User: The target is the VOC domain of MelA from Shewanella colwelliana: GIEFTEFATPDLDFMHKVFIDFGFSKLKKHKQKDIVYYKQNDINFLLNNEKQGFSAQFAKTHGPAISSMGWRVEDANFAFEGAVARGAKPAADEVKDLPYPAIYGIGDSLIYFIDTFGDDNNIYTSDFEA

The starting design is a 76-residue minibinder: MTEKEIEELAEKLIKYIRKLQGPNFKKPLRIILEKEEESKLLFIGFLFHMKDDISFEDAEKTYERIYEKVKKILNS

Modelled complex:
């Protein structure tokens, strides 16, 4: 299943208001990057506020967009290696804003493989701070 | 996805929003008419979380169905 959807937009303030108006709570910010975590029930949205990097360039090229998705997998490295073996294009570490294995998806967006999710051990407790 | 499946998914998301927002659910829905690009992304994001393995194309078709339903709701 989908763990998160990451949004990029030239109008960050408006996107924030849209998330709040539709019932999301702003909970955390990533420890290393200007990426903000919003949650509603089991739905996790990330809003990327970086001025440079993949998500920023993606929004510059495409306008407002979903720049990446996190896919839940049992073993992120196994899933990544399998996808690449089947012809997927890997995203290099210097391209990615998040520290998870990733491939390019539709429209050159990124698909991250996430193997830590659930109540006690998830990326939001380990990689994000209030 | 079939047209029936798209219709059912569109209705499911609208019901989810109505339940989440309560009696004032129309107020946030008006954003769809004001900022179509951002609203489309919001709803596609919802759809990715609601239906496993939905394609971007089917999510867009479902959003188009949602958009028309919202117009009717707001113009009632």

Where does it sit?

Advisor: Every structure and binding outcome here is predicted, and none is measured. The binder's third helix lies across a largely hydrophobic target surface, formed by strand residues including F7, I43, F45 and I66 and a helix bearing F14, V18 and F22. Its first two helices meet target D21 and F22, and the first also reaches Q40.

User: If we swap in L20I and F48A, does the binder hold on any differently?

Advisor: Not really; predicted binding is about the same, so the starting design remains the current lead. I20 only grazes target Q40, where leucine rested, and A48 gives up the ring's packing against target I66 and M69. Those contacts seem dispensable.

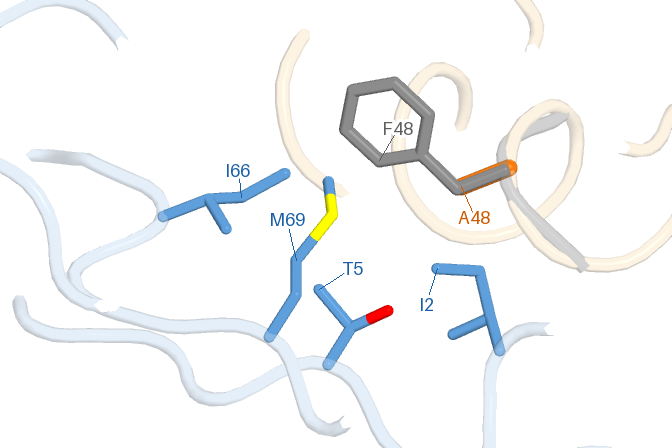
F48A beside target I66 and M69, with the old side chain gray, the new one orange and target residues blue. Each close-up shows one of several predicted models, with close polar atoms joined by dashes; the text counts only contacts that most of the models share.

User: Would L41W, G45Q and F46L leave it binding any differently?

Advisor: Yes, far more weakly in the prediction, with no reliable placement. Binder G45 lies close to target T5, F7, F45 and I66, so glutamine may not fit, though the other mutations could contribute.

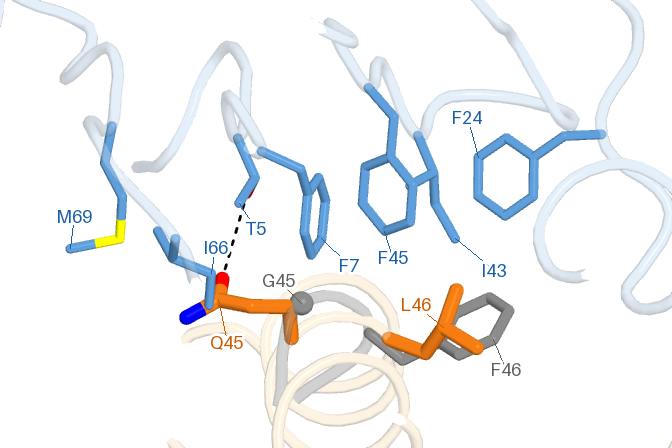
G45Q and F46L among target T5, F7, F24 and F45.

User: Do P28V and F46H push affinity up or down?

Advisor: Down, as modelled. V28 keeps proline's contact with target F22 but loses D21. H46 still meets target F24 and I43 and now hydrogen-bonds to Q40, but a polar ring may suit those oily neighbours poorly.

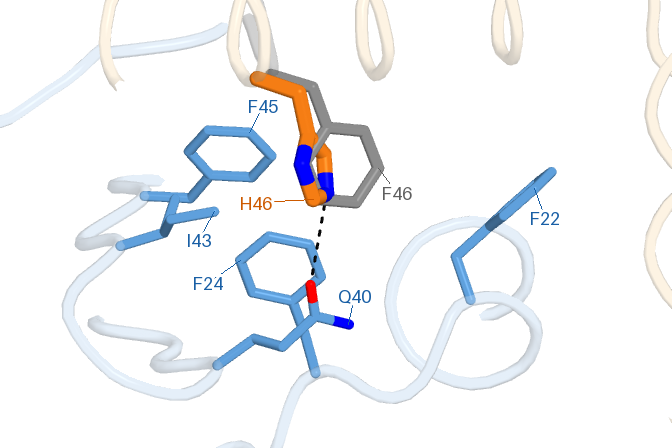
F46H near target F24, Q40 and I43.

User: Is I17F with H49M harmful or helpful?

Advisor: Harmful, the prediction suggests. Either residue at binder position 17 touches target F22. M49 still lies against target I2, F4 and I43, but cannot reproduce histidine's hydrogen bonds to T5 and the N44 backbone, a plausible cost.

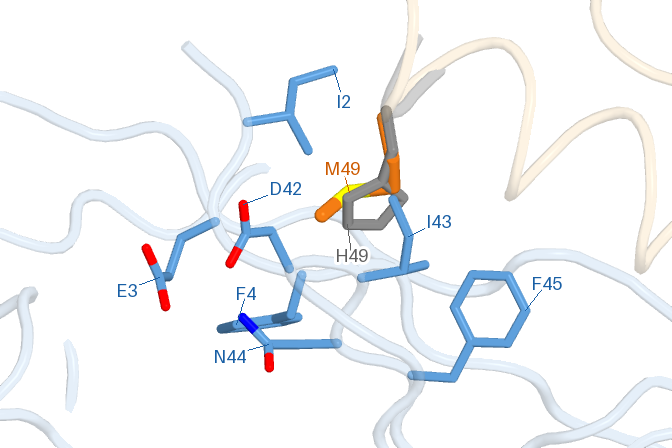
H49M near target I2, F4, I43 and N44.

User: Do G45Q and H49V weaken or strengthen the grip?

Advisor: They greatly weaken the predicted grip, leaving no dependable pose. Valine lacks histidine's hydrogen-bonding side chain, and this second mutant with Q45 again suggests crowding against the target's strands.

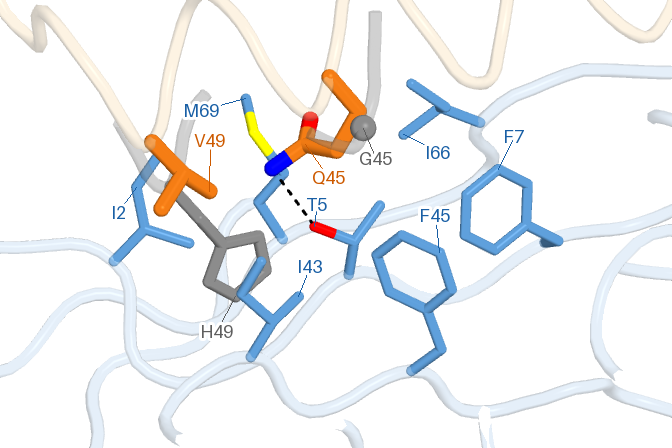
H49V and G45Q among target I2, T5, F7 and I43.

User: With L20H and K35I, does it hold on any differently?

Advisor: Yes, it is predicted to hold better, and this mutant becomes the current lead. H20 adds a hydrogen bond to its packing on target Q40, while I35, in a binder loop, extends lysine's contact with target F14 to K17 and V18. Either could account for the gain.

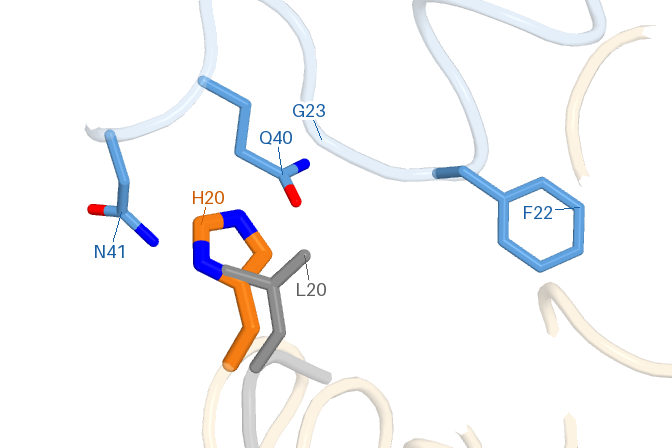
L20H beside target Q40 and N41.

User: Would Y16Q, L42V and F48L change binding relative to the current lead?

Advisor: Yes, it is expected to weaken. Q16 loses tyrosine's hydrogen bonds to target Q40 and N41, V42 no longer reaches target V18, and L48 only brushes target I66 and M69. Lost reach may be the common problem.

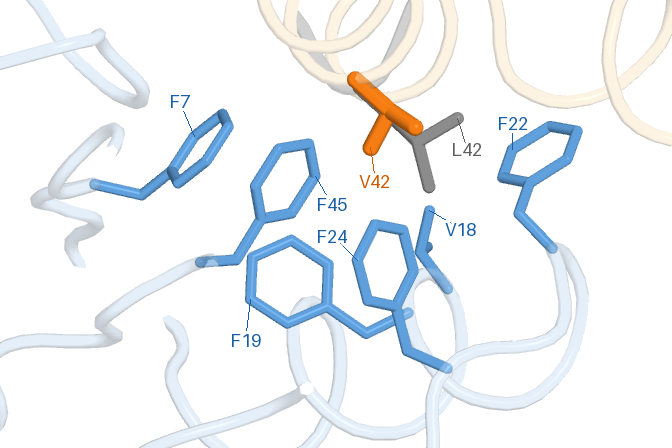
L42V among target V18, F19, F22 and F45.

User: Do S39V, L42Y and F46L move affinity up or down?

Advisor: Down, by prediction. V39 gains target F22 and Y42 adds target F24 and F45, but L46 loses the ring's packing, and binder Y16 loses its bonds to target Q40 and N41. The bulky Y42 may shift the binder.

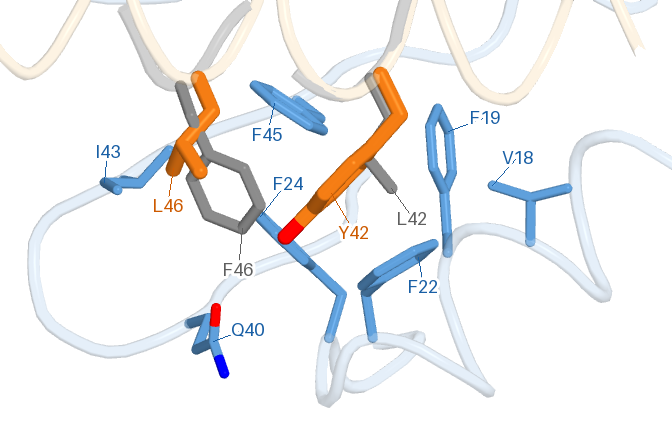
L42Y and F46L near target F22, F24, I43 and F45.

User: Is Y16T with H20G harmful or helpful?

Advisor: Very harmful, as computed. Both first-helix positions lose steady contact, including their hydrogen bonds to target Q40, and binder H49 loses its bond to target T5. The small replacements probably cannot span the gap.

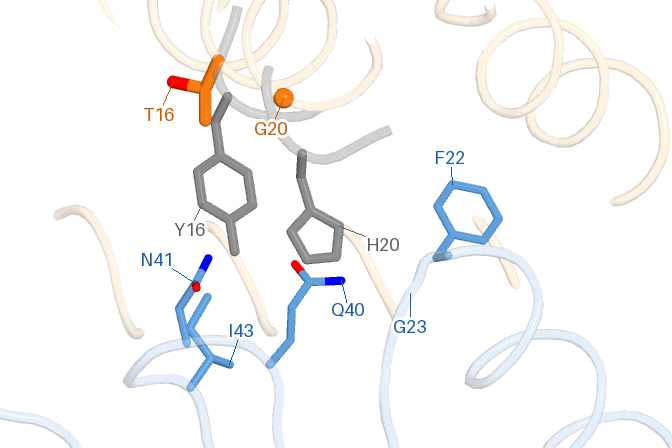
Y16T and H20G opposite target Q40 and N41.

User: Do H20T and L41M weaken or strengthen the grip?

Advisor: They weaken it in the model. M41 keeps leucine's partners, target F7, P64 and A65, while T20 loses the bond to target Q40. That is the more visible loss, though methionine may also fit less well.

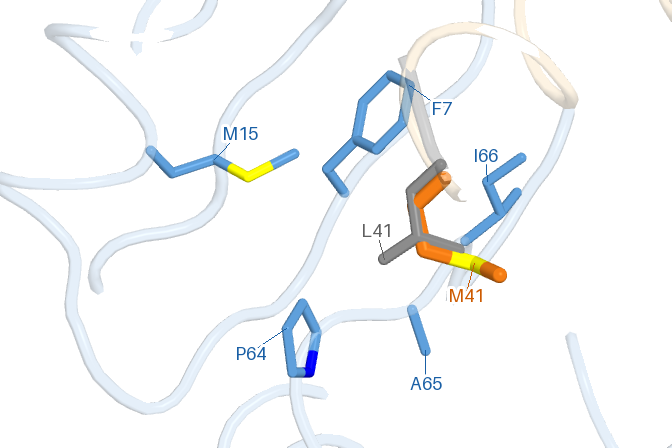
L41M beside target F7, P64 and A65.

User: If we swap in E37D and E38D, does the hold change?

Advisor: Yes, the predicted hold is far weaker. Both third-helix acids keep their charge but shorten by one carbon and lose target P64, although D38 still meets target F14 and M15. These modest contact changes do not fully explain so large a drop.

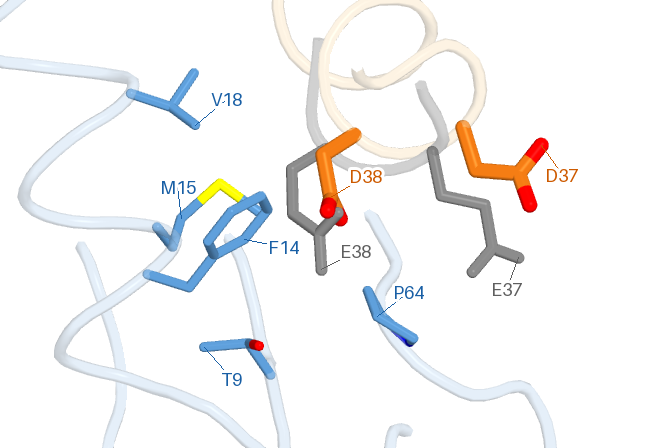
E38D and E37D near target F14, M15 and P64.

User: Would the I17W, L42V, H49S mutant bind any differently?

Advisor: Yes, more weakly, as modelled. W17 leans more on target F22, but V42 again loses target V18. S49 retains only target I43 among histidine's partners and drops the T5 hydrogen bond. The two shortenings may outweigh the added ring.

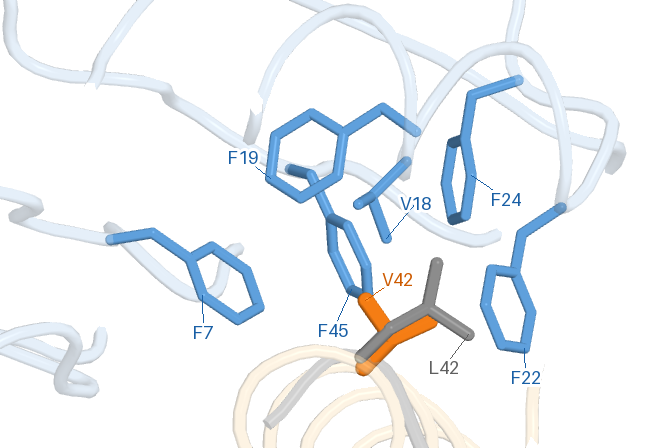
L42V with target V18, F19 and F22.

User: Do L29I, I31V and I35K push affinity up or down?

Advisor: Predicted affinity goes down. In the second helix, I29 and V31 only skim target F22, where their predecessors packed, and K35 loses target K17 and V18. Looser coverage of the target helix is a likely cause.

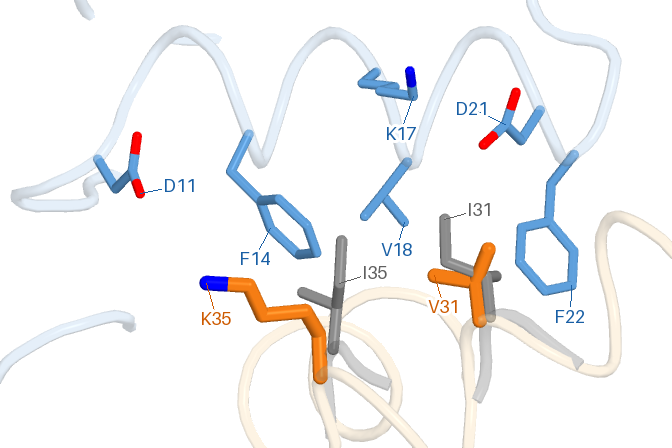
I31V and I35K along target F14, V18, D21 and F22.

User: Are H20Q, Q21L and G45A harmful or helpful?

Advisor: Very harmful in the prediction, which finds no trustworthy pose. Leucine cannot make binder Q21's side-chain hydrogen bond to the target F22 backbone. Every mutant replacing binder G45 has fared this way, so even a methyl may be too much, though none isolates it.

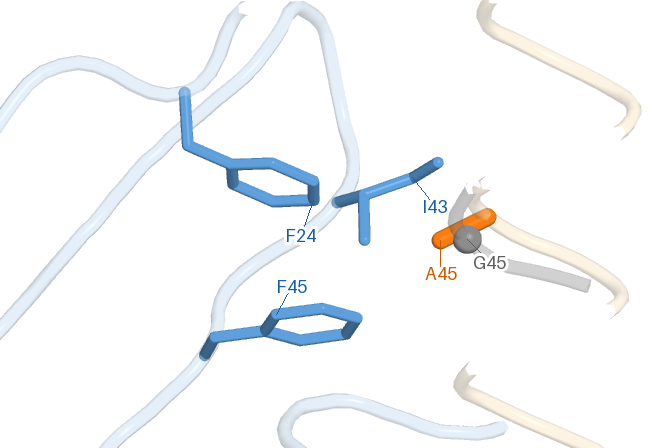
G45A near target F24, I43 and F45, with the old binder laid onto the new pose.

User: Do H20T, E38F and L41F weaken or strengthen the grip?

Advisor: They weaken the computed grip. F38 keeps glutamate's partners, but F41 trades target F7 and P64 for I66. Binder positions 16 and 20 both lose their bonds to target Q40, perhaps because the larger rings alter the seating.

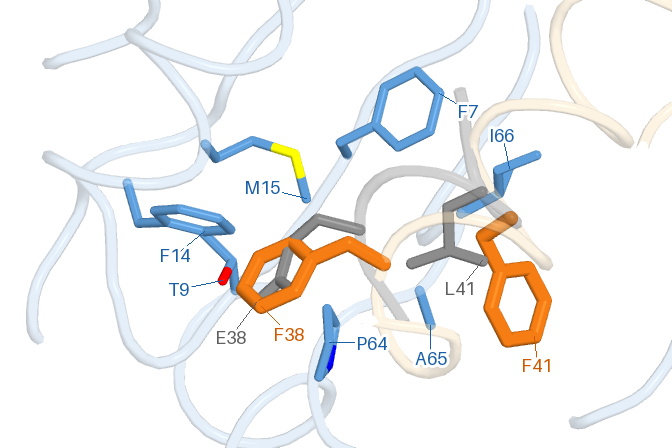
E38F and L41F among target F7, F14, P64 and I66.

User: With P28L, I35K and L42I, does it hold on any differently?

Advisor: Yes, it is predicted to hold better, making this the current lead. L28 rests on target F22, which proline only grazed, and I42 adds target M15 to V18, F19 and F22. The restored K35 gives up some packing but forms a salt bridge with target D21. Since I35K also appears in a losing mutant, its value may depend on its neighbours.

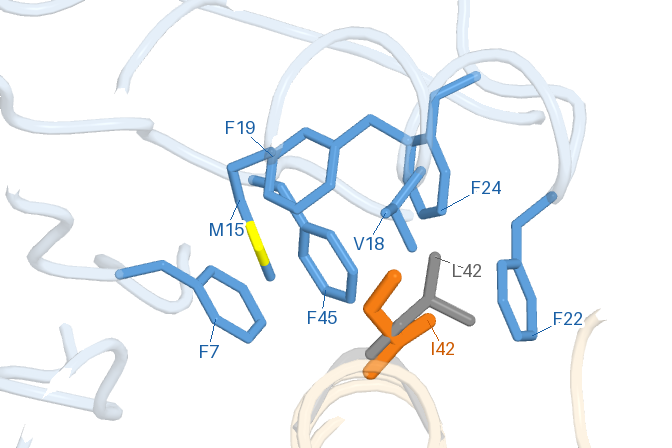
L42I among target M15, V18, F19 and F22.

User: Would Y16T and H49F change binding?

Advisor: Yes, it is expected to be far weaker. F49 touches more target residues than histidine but loses the hydrogen bond to T5, and T16 loses target Q40 and N41. Extra packing apparently cannot replace these polar anchors.

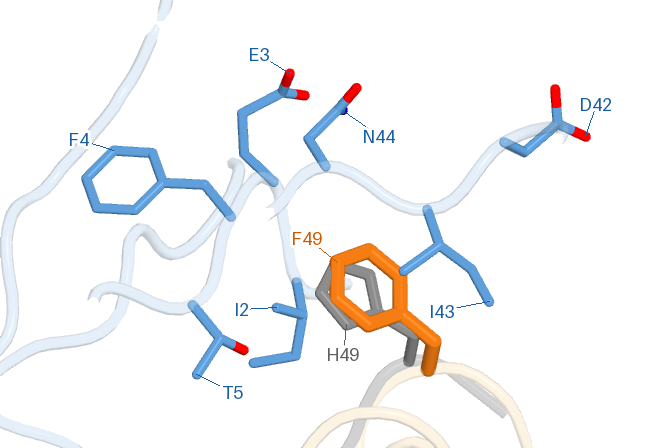
H49F beside target I2, F4, T5 and I43.

User: Do E38V and F46M send affinity up or down?

Advisor: Up, by prediction, and this mutant becomes the current lead. V38 meets the same target F14, M15 and V18, plausibly suiting that oily patch better than a charge. Flexible M46 keeps target F22, F24 and I43 while releasing Q40. Their contributions cannot be separated.

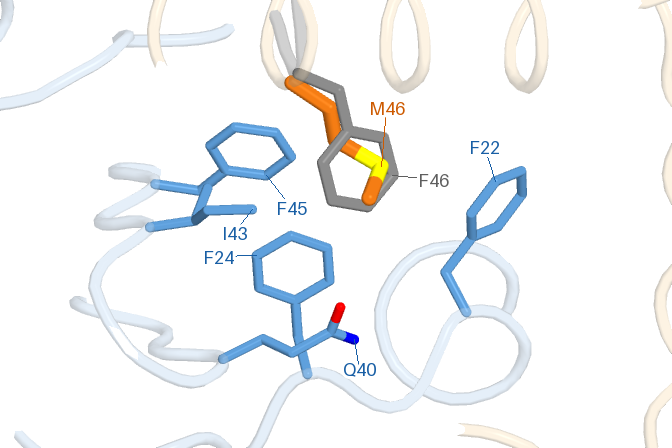
F46M near target F22, F24 and I43.

User: Is H20I with F48S harmful or helpful?

Advisor: Slightly helpful, as modelled, so both are kept. I20 loses the hydrogen bond to target Q40, and S48 only brushes target M69, where the ring packed. The contacts do not explain the small gain.

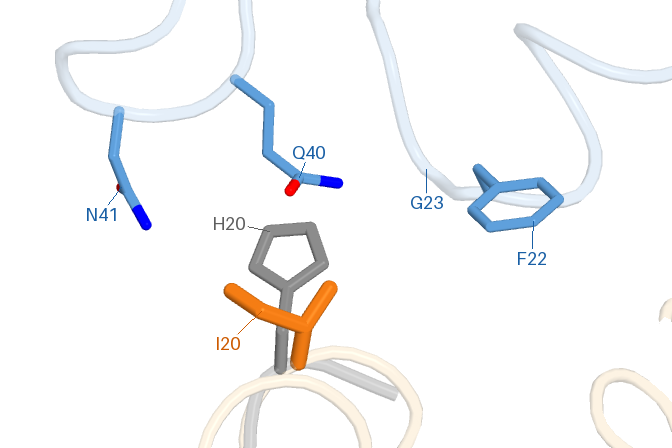
H20I near target F22, Q40 and N41.

User: Which design is best overall?

Advisor: The best is that mutant: MTEKEIEELAEKLIKYIRKIQGPNFKKLLRIILEKEEVSKLIFIGMLSHMKDDISFEDAEKTYERIYEKVKKILNS

It differs from the start by L20I, P28L, E38V, L42I, F46M and F48S. It is predicted to bind far better, with a confidently modelled interface.

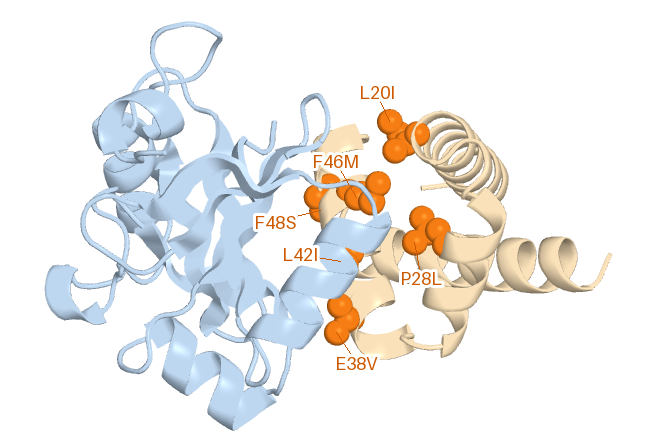
The whole final complex, with the target pale blue, the binder pale orange and side chains that differ from the start as orange spheres.

User: What does this target want from a binder?

Advisor: The predictions favor medium-sized hydrophobic side chains along the binder's third helix: V38 against target F14, M15 and V18, L41 against target F7, P64 and A65, and I42 and M46 around target F22. Binder L28 also covers F22.

Around that core, they favor polar anchors with enough reach: Y16 bonding to target Q40 and N41, Q21 to the target backbone at D21 and F22, and H49 to target T5 or the N44 backbone. In the best design, K35 also pairs with target D21. Binder position 20 accepts histidine or isoleucine, and 48 needs no ring.

They disfavor replacing binder G45, Y16 or H49, shortening both acids at 37 and 38, valine or tyrosine at 42, and leucine or histidine at 46. Because the mutations come in groups, each single-position preference remains an inference.